# Substitutions in a minibinder against a Bacteroidota four helix bundle protein

The target is a four helix bundle protein from Bacteroidota, or possibly one domain of it: MATIIQFEDMEIWQQAREICKDVYALCSKGSFAKDFELVRQISRSSGSCMDNIAEGFERDGNKEFFQFLSISKGSIGETRSQLFRALDRGHISQTEFDVLVPKCLKASKDIGNFMRYLRNSDMKGSKSFEALSESGIRNQESANAEDRKPPRQHRRQGDPERTKPRS

The starting design is a 64-residue minibinder: MKFTQESKEYLVMVSNAVSDGKDFDMDELGRKLDAWFPEEYAKAHNPARRMALVRKLKAMAAAQ

Co-folded model of the target and the binder:
């Protein structure tokens, strides 16, 4: 029970929690509160983002976490879509929309970047990522491909040149 | 727990690289966490927990 790593330590979970709090506040007032179907839908999607991050972390498997994060990313996309519906129905102001949609976009980006981190740490095969990745392969896959050899776990070189002058 | 200036700066750099989708040397991360925070590192046995550790250590360092 001492100092252990918990999902509360993850920024993506904290971002999802903040979005859930903002969604709840919006849903609790005005005409939004009376749109029971939309309230249920957006509460479910935003909660799903937050909870799938937590569940994926608790399962303690890198590939499982990647899969749960994929679900979270989709769920926060649903939340963002539902904010457009709330705006169009007059349930939230443009100002409220303009505050919350960027938070959803940032959470989506940060979840995707964490998924990239997980994939890079697991070099077993990136095809488990192919269906959800928007940009498939960047750069013509690694330059030197023939390897009948038992490969070793060391990085290739390869990073963009730096034109950092001095200072 | 004590944080050198070097460790504070490194934790921030790694945390930002992950958030920004940038590459960093993952083997170096493992070596530095093991050298600086061996007990904590021993409990961070996969990449997800290792990054949660980085974020927790970063926050602890900022609170000092």
């Amino acid at each position: 029970m001492a100092t252990i790593i918990q999902f509360e330590d993850m920024e993506i979970w904290q971002q999802a929690r903040e979005i859930c709090k903002d969604v709840y506040a919006l849903c609790s007032k005005g005409s939004f509160a009376k749109d029971f179907e939309l309230v249920r839908q957006i509460s479910r999607s935003s909660g799903s983002c937050m909870d799938n991050i937590a569940e994926g972390f608790e399962r303690d498997g890198n590939k499982e976490f990647f899969q749960f994060l994929s679900i979270s990313k989709g769920s926060i996309g649903e939340t963002r879509s539902q904010l457009f519906r709330a705006l169009d129905r007059g349930h939230i102001s443009q100002t409220e929309f303009d505050v919350l949609v960027p938070k959803c976009l940032k959470a989506s980006k940060d979840i995707g970047n964490f998924m990239r981190y997980l994939r890079n740490s697991d070099m077993k095969g990136s095809k488990s990522f192919e269906a959800l990745s928007e940009s498939g392969i960047r750069n013509q896959e690694s330059a030197n491909a023939e390897d009948r050899k038992p490969p070793r776990q060391h990085r290739r070189q390869g990073d963009p040149e730096r034109t950092k002058p001095r200072s | 727990m004590k944080f050198t200036q070097e460790s504070k700066e490194y934790l921030v750099m790694v945390s930002n690289a992950v958030s920004d989708g940038k590459d960093f040397d993952m083997d170096e991360l493992g070596r530095k966490l093991d050298a600086w925070f061996p007990e904590e590192y021993a409990k961070a046995h996969n990449p997800a927990r290792r990054m949660a550790l980085v974020r927790k250590l970063k926050a602890m360092a900022a609170a000092q």

The site combines an aromatic surface, formed by target F57, F65, F114 and Y117, with acidic groups at target D9, E11 and D60. The binder's fourth helix lays P47, A48, M51 and A52 against the aromatic rings, while its R49, R55 and K56 form salt bridges with target D60, E11 and D9, respectively. From the end of helix 1 to the start of helix 2, the binder follows the target helix bearing N113, R116 and Y117.

All structures and changes in binding described here are computed, not measured. Each variant is compared with the parent sequence, the best design up to that point, and its substitutions carry forward only where stated.

## K43R and R50N

K43R with R50N is predicted to weaken binding. Binder position 43, in helix 3, grazes target T3 before and A2 and T3 afterward. Position 50, in helix 4, only brushes target Y117 either way. Binder K56 gains packing on target I5, so the contacts do not explain the loss.

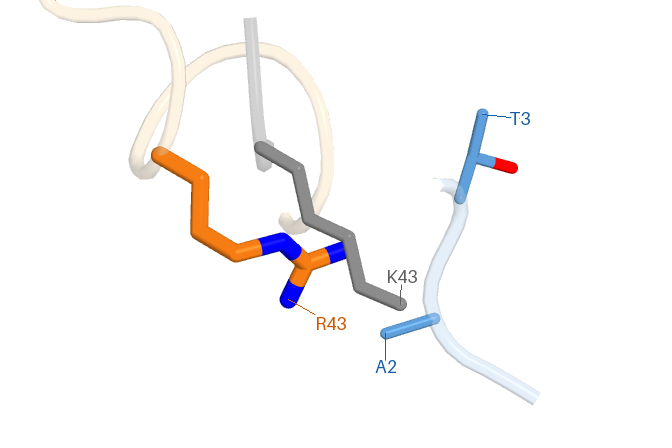
K43R beside target A2 and T3, with the old side chain gray, the new one orange and target residues blue. Only one of the repeated predictions is pictured each time, with dashes for its possible hydrogen bonds; the text goes by what most predictions agree on, which may be fewer bonds.

## D25Q and A48L

Combining D25Q and A48L gives a large predicted loss, and the binder cannot be placed reliably. Its loop residue D25 has no lasting target contact in the parent sequence, whereas A48 rests against target F65. Leucine may be too bulky there, although its effect is not isolated.

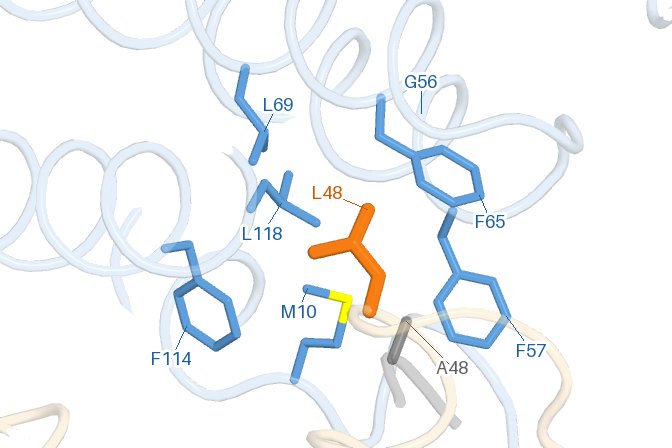
A48L among target residues including F57, F65 and F114.

## H45N and M51I

H45N and M51I together come out far behind in the prediction. In the parent sequence, loop residue H45 hydrogen-bonds to target D60, and M51 lies against target F114 and Y117. A shorter polar group and a branched hydrophobic one could disturb these contacts, but the variant yields no dependable complex to inspect.

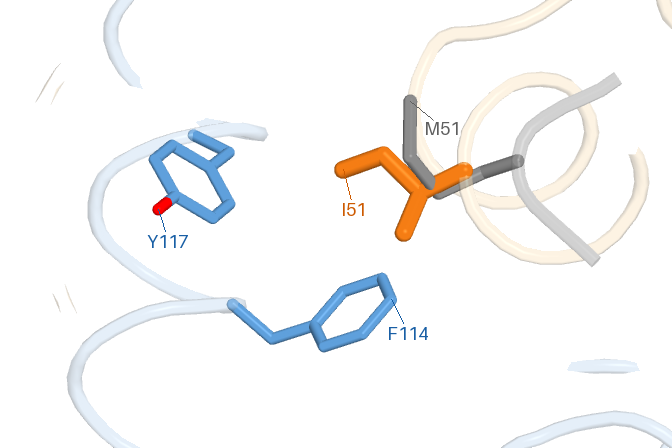
M51I beside target F114 and Y117.

## D23P and L53D

The pair D23P and L53D is computed to be strongly unfavorable, and the binder sits differently. Proline removes the binder loop's salt bridge to target R116. Aspartate gives up leucine's hydrophobic contact with target I5 and merely skims target M123. Either loss could matter.

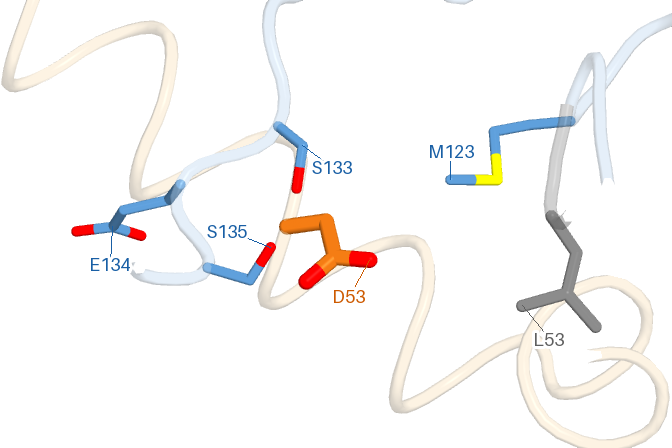
L53D near target M123 and E134, with the old binder laid onto the new pose.

## R49M

R49M leaves predicted binding essentially unchanged. Methionine retains packing against target F57 but loses arginine's hydrogen bond to that backbone and its contacts with target D60. Binder H45 also loses its hydrogen bond to D60. The nonpolar part of arginine may supply much of what this position needs.

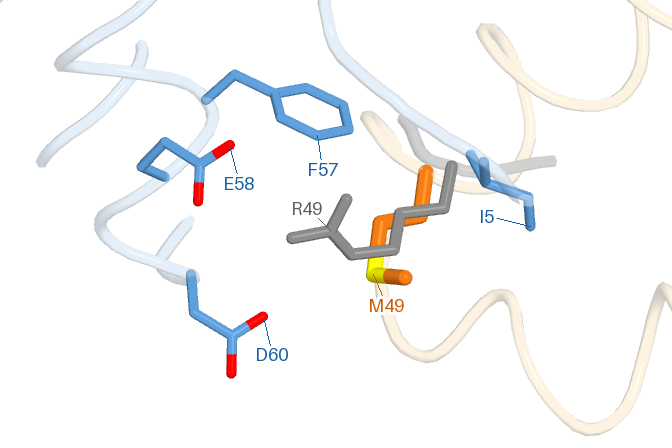
R49M with target I5, F57, E58 and D60.

## P47Y and R49F

A large predicted loss follows from P47Y with R49F, leaving no trustworthy binding arrangement. In the parent sequence, P47 nestles among target N62, Y117 and S121, and R49 engages target F57 and D60. Rigid aromatic rings may fit poorly here, but the two effects cannot be separated.

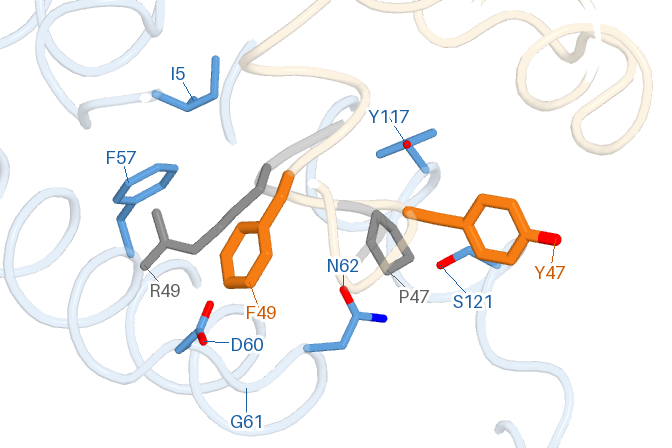
P47Y and R49F near target F57, D60, N62 and Y117, with the variant laid onto the earlier design's pose.

## V18S and S19N

V18S and S19N, in helix 1, are predicted to weaken binding greatly. Valine contacts target F114 and Y117, whereas serine hardly reaches target N113. Binder N19 keeps the backbone hydrogen bond to N113 and adds one to target E11. Binder K58 also pairs with E11, while R49 loses packing on target D60. The new polar contacts apparently cannot replace hydrophobic cover over the rings.

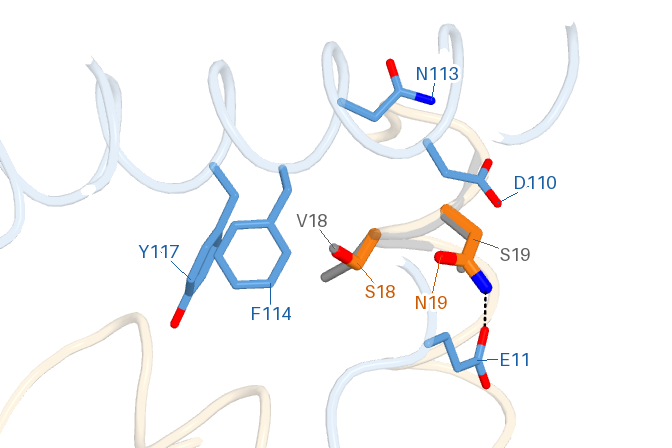
V18S and S19N near target E11, N113, F114 and Y117.

## M26K and K43Q

M26K with K43Q gives a predicted gain, and both enter the parent sequence. Lysine, in helix 2, preserves methionine's packing against target Y117, N120 and S121, plausibly through its long hydrocarbon stem. Glutamine lightly contacts target A2 and I5 as well as T3. Binder E40 gains a hydrogen bond to target T3, while D23 loses its salt bridge to target R116 and R49 its packing on target D60. Neither substitution can be credited alone.

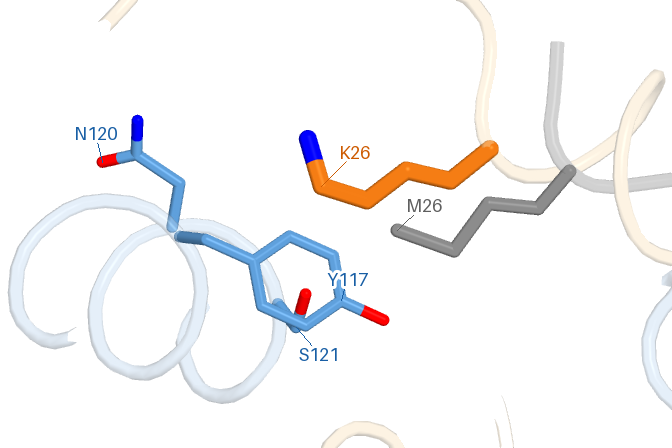
M26K beside target Y117, N120 and S121.

## N46H

N46H is computed to be unfavorable. Asparagine, in the loop before helix 4, hydrogen-bonds to both the side chain and backbone of target D60. Histidine keeps only the side-chain interaction, and binder E40 loses its bond to target T3. The compact amide probably suits this loop's geometry better.

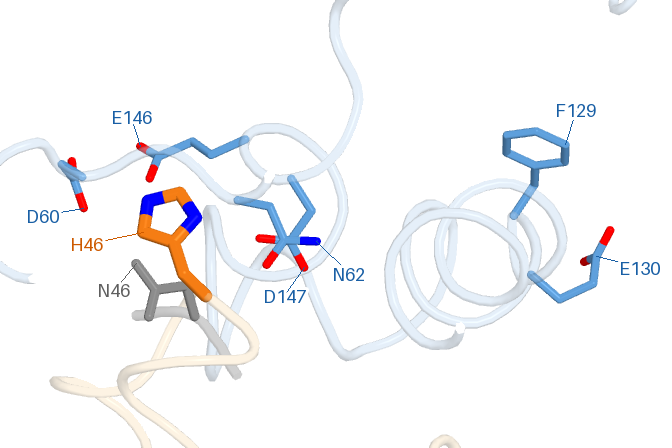
N46H with target residues including D60 and N62.

## P47T and A48H

With P47T and A48H, the design falls far behind in the prediction. Threonine retains proline's contacts and adds a hydrogen bond to target N62. Histidine extends beyond target F65 to F57, D60 and F114, bonding to the F57 backbone. These added contacts do not explain the loss; burying a larger polar group or losing proline's rigidity might.

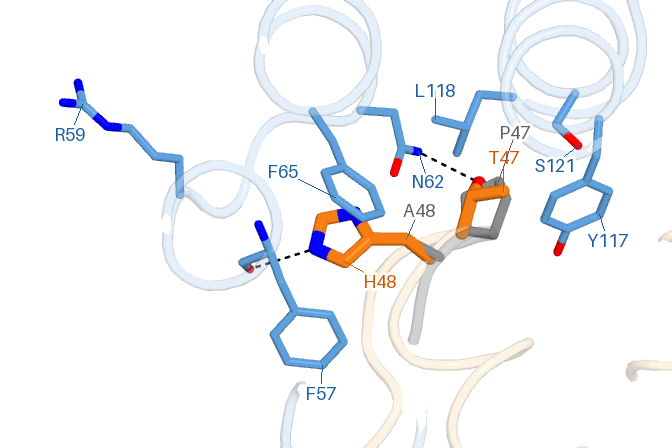
P47T and A48H near target F57, N62, F65 and Y117.

## R50T

R50T is computed to be about neutral. Threonine, like arginine, makes only glancing contact with target Y117, although binder E40 loses its hydrogen bond to target T3. Position 50 does not appear to need a positive charge.

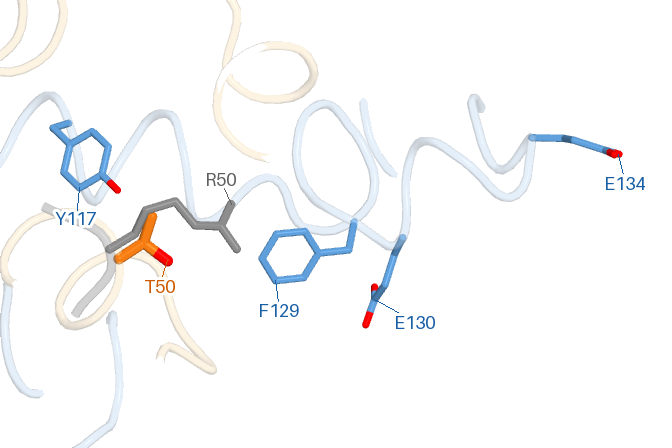
R50T with target Y117, F129, E130 and E134.

## R49L and K56I

R49L plus K56I produces a large predicted loss. Leucine contacts target I5 and F57 but forfeits the D60 salt bridge and F57 backbone bond. Isoleucine lies against target I5 and D9, without lysine's salt bridge to D9 or hydrogen bond to the I4 backbone. Binder V18, E40 and A52 also lose contacts. Since methionine is tolerated at 49, suspicion falls on K56I, though leucine's branched shape could contribute.

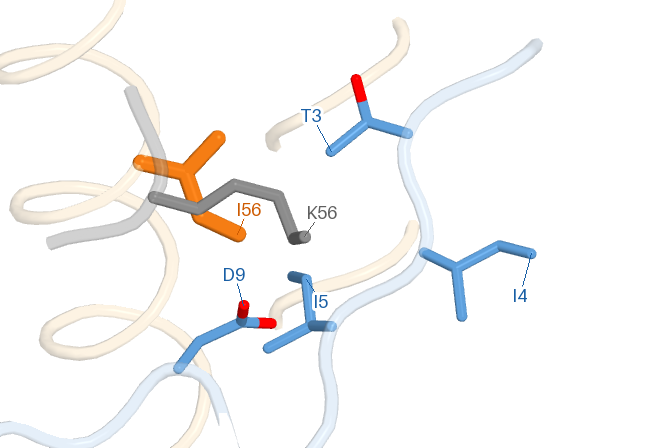
K56I beside target T3, I4, I5 and D9.

## K8R

K8R makes no appreciable difference to predicted binding. The binder shifts, but neither side chain at this helix 1 position holds a contact with the target, and the charge is conserved.

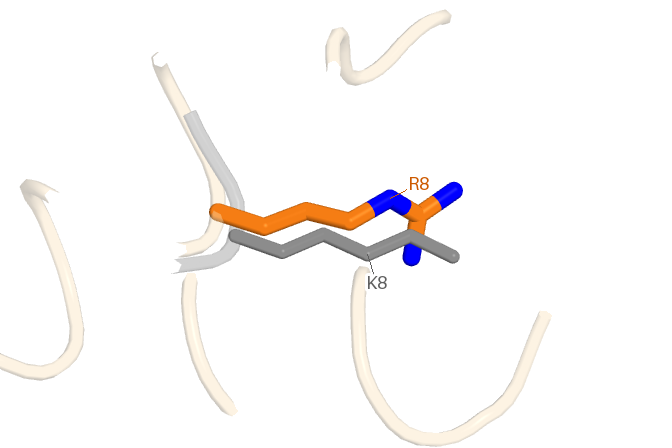
K8R, with no target residue close enough to be drawn.

## R49M and R50T

Together, R49M and R50T come out about level in the prediction. In a shifted pose, methionine trades arginine's polar contacts for packing on target I5 alongside F57, and threonine grazes target Y117 and D159. Binder E40 loses its bond to target T3. The result agrees with each substitution's neutral showing alone.

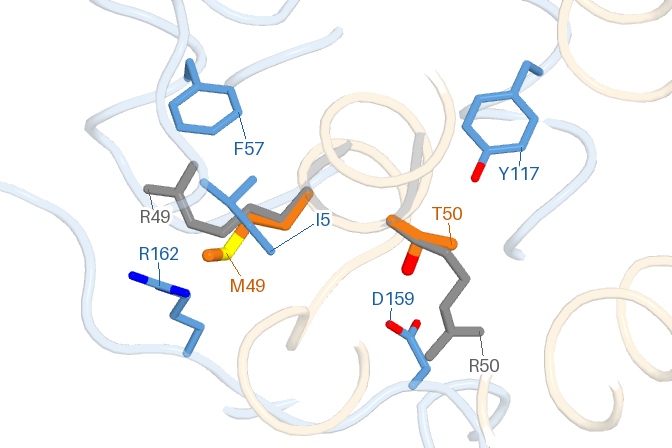
R49M and R50T near target I5, F57, Y117 and D159, with the old binder laid onto the new pose.

## Y41K and M51W

Y41K with M51W is predicted to weaken binding sharply. Tryptophan meets target F114 and Y117 as methionine does, and binder E40 gains contacts with target A2 and T3. Neither residue at 41, in helix 3, steadily engages the target. The contacts leave the loss unexplained, though tryptophan may crowd the interface or Y41 may support the binder's fold.

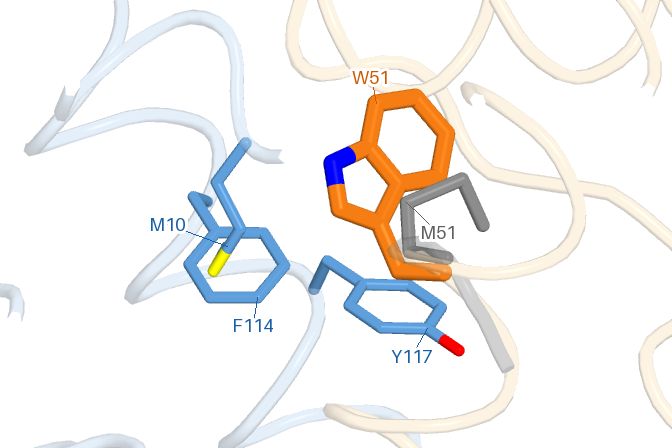
M51W beside target M10, F114 and Y117.

## D27H and R50W

D27H and R50W are computed to be highly unfavorable as a pair. Binder position 27, in helix 2, moves its faint contact from target K124 to M123. Position 50 goes from brushing target Y117 to resting against M123. These peripheral changes offer no clear cause.

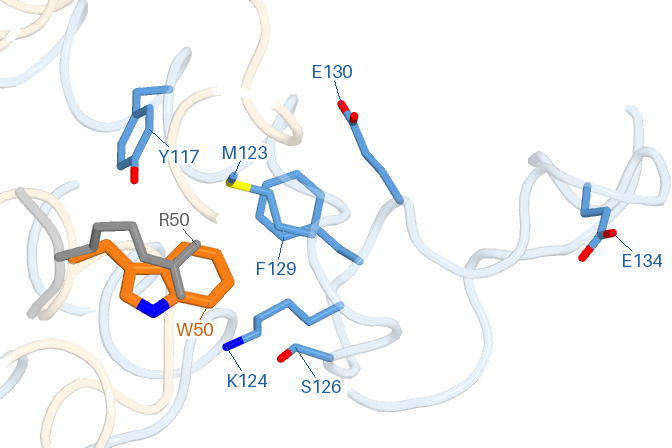
R50W with target residues including Y117, M123 and K124.

## R55Q

R55Q gives a large predicted gain and is carried forward. Glutamine, in helix 4, stays against target E11 but exchanges arginine's salt bridge for a hydrogen bond to the E11 backbone. Helix 1 also gains contacts: binder S15 hydrogen-bonds to target E11, S19 makes a backbone hydrogen bond to target K109, and D20 forms a salt bridge with K109. The shorter, neutral side chain may free the E11 carboxylate and let helix 1 settle against the target.

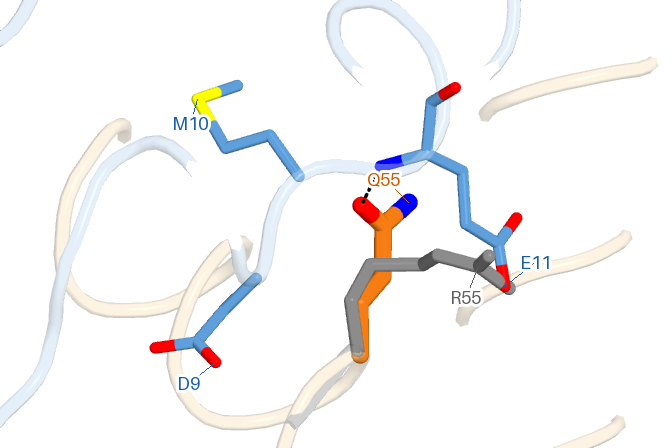
R55Q beside target D9, M10 and E11, with the old binder laid onto the new pose.

## M26K, K43Q and R55Q together

The best design carries M26K, K43Q and R55Q. It comes out far ahead of the start in the prediction, with a confidently modelled interface.

Its sequence is: MKFTQESKEYLVMVSNAVSDGKDFDKDELGRKLDAWFPEEYAQAHNPARRMALVQKLKAMAAAQ

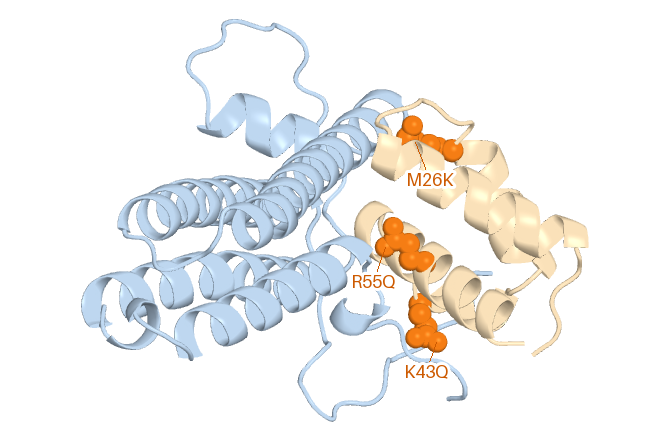
The final complex, with the target pale blue, the binder pale orange and side chains that differ from the start as orange spheres.

## What this target wants from a binder

The predictions favor modestly sized nonpolar side chains on the target's aromatic surface: binder V18 and M51 against F114 and Y117, P47 against Y117, and A48 against F65. Binder L53 on target I5 and K56 at target D9 also look worth keeping. Every variant altering these positions shows a large predicted loss, though each carries two substitutions.

Near the target's acidic residues, the predictions favor amides that reach the backbone: binder N46 at D60 and Q55 at E11, each supported by a single substitution. A salt bridge is not automatically best, since glutamine beats arginine at binder position 55 and methionine matches it at 49. Binder K26 and Q43 are favored as a pair, while K8R and R50T are tolerated.

The predictions argue against adding bulk at binder positions 47, 48 and 51, or making 18 and 53 polar, even when the variant gains contacts.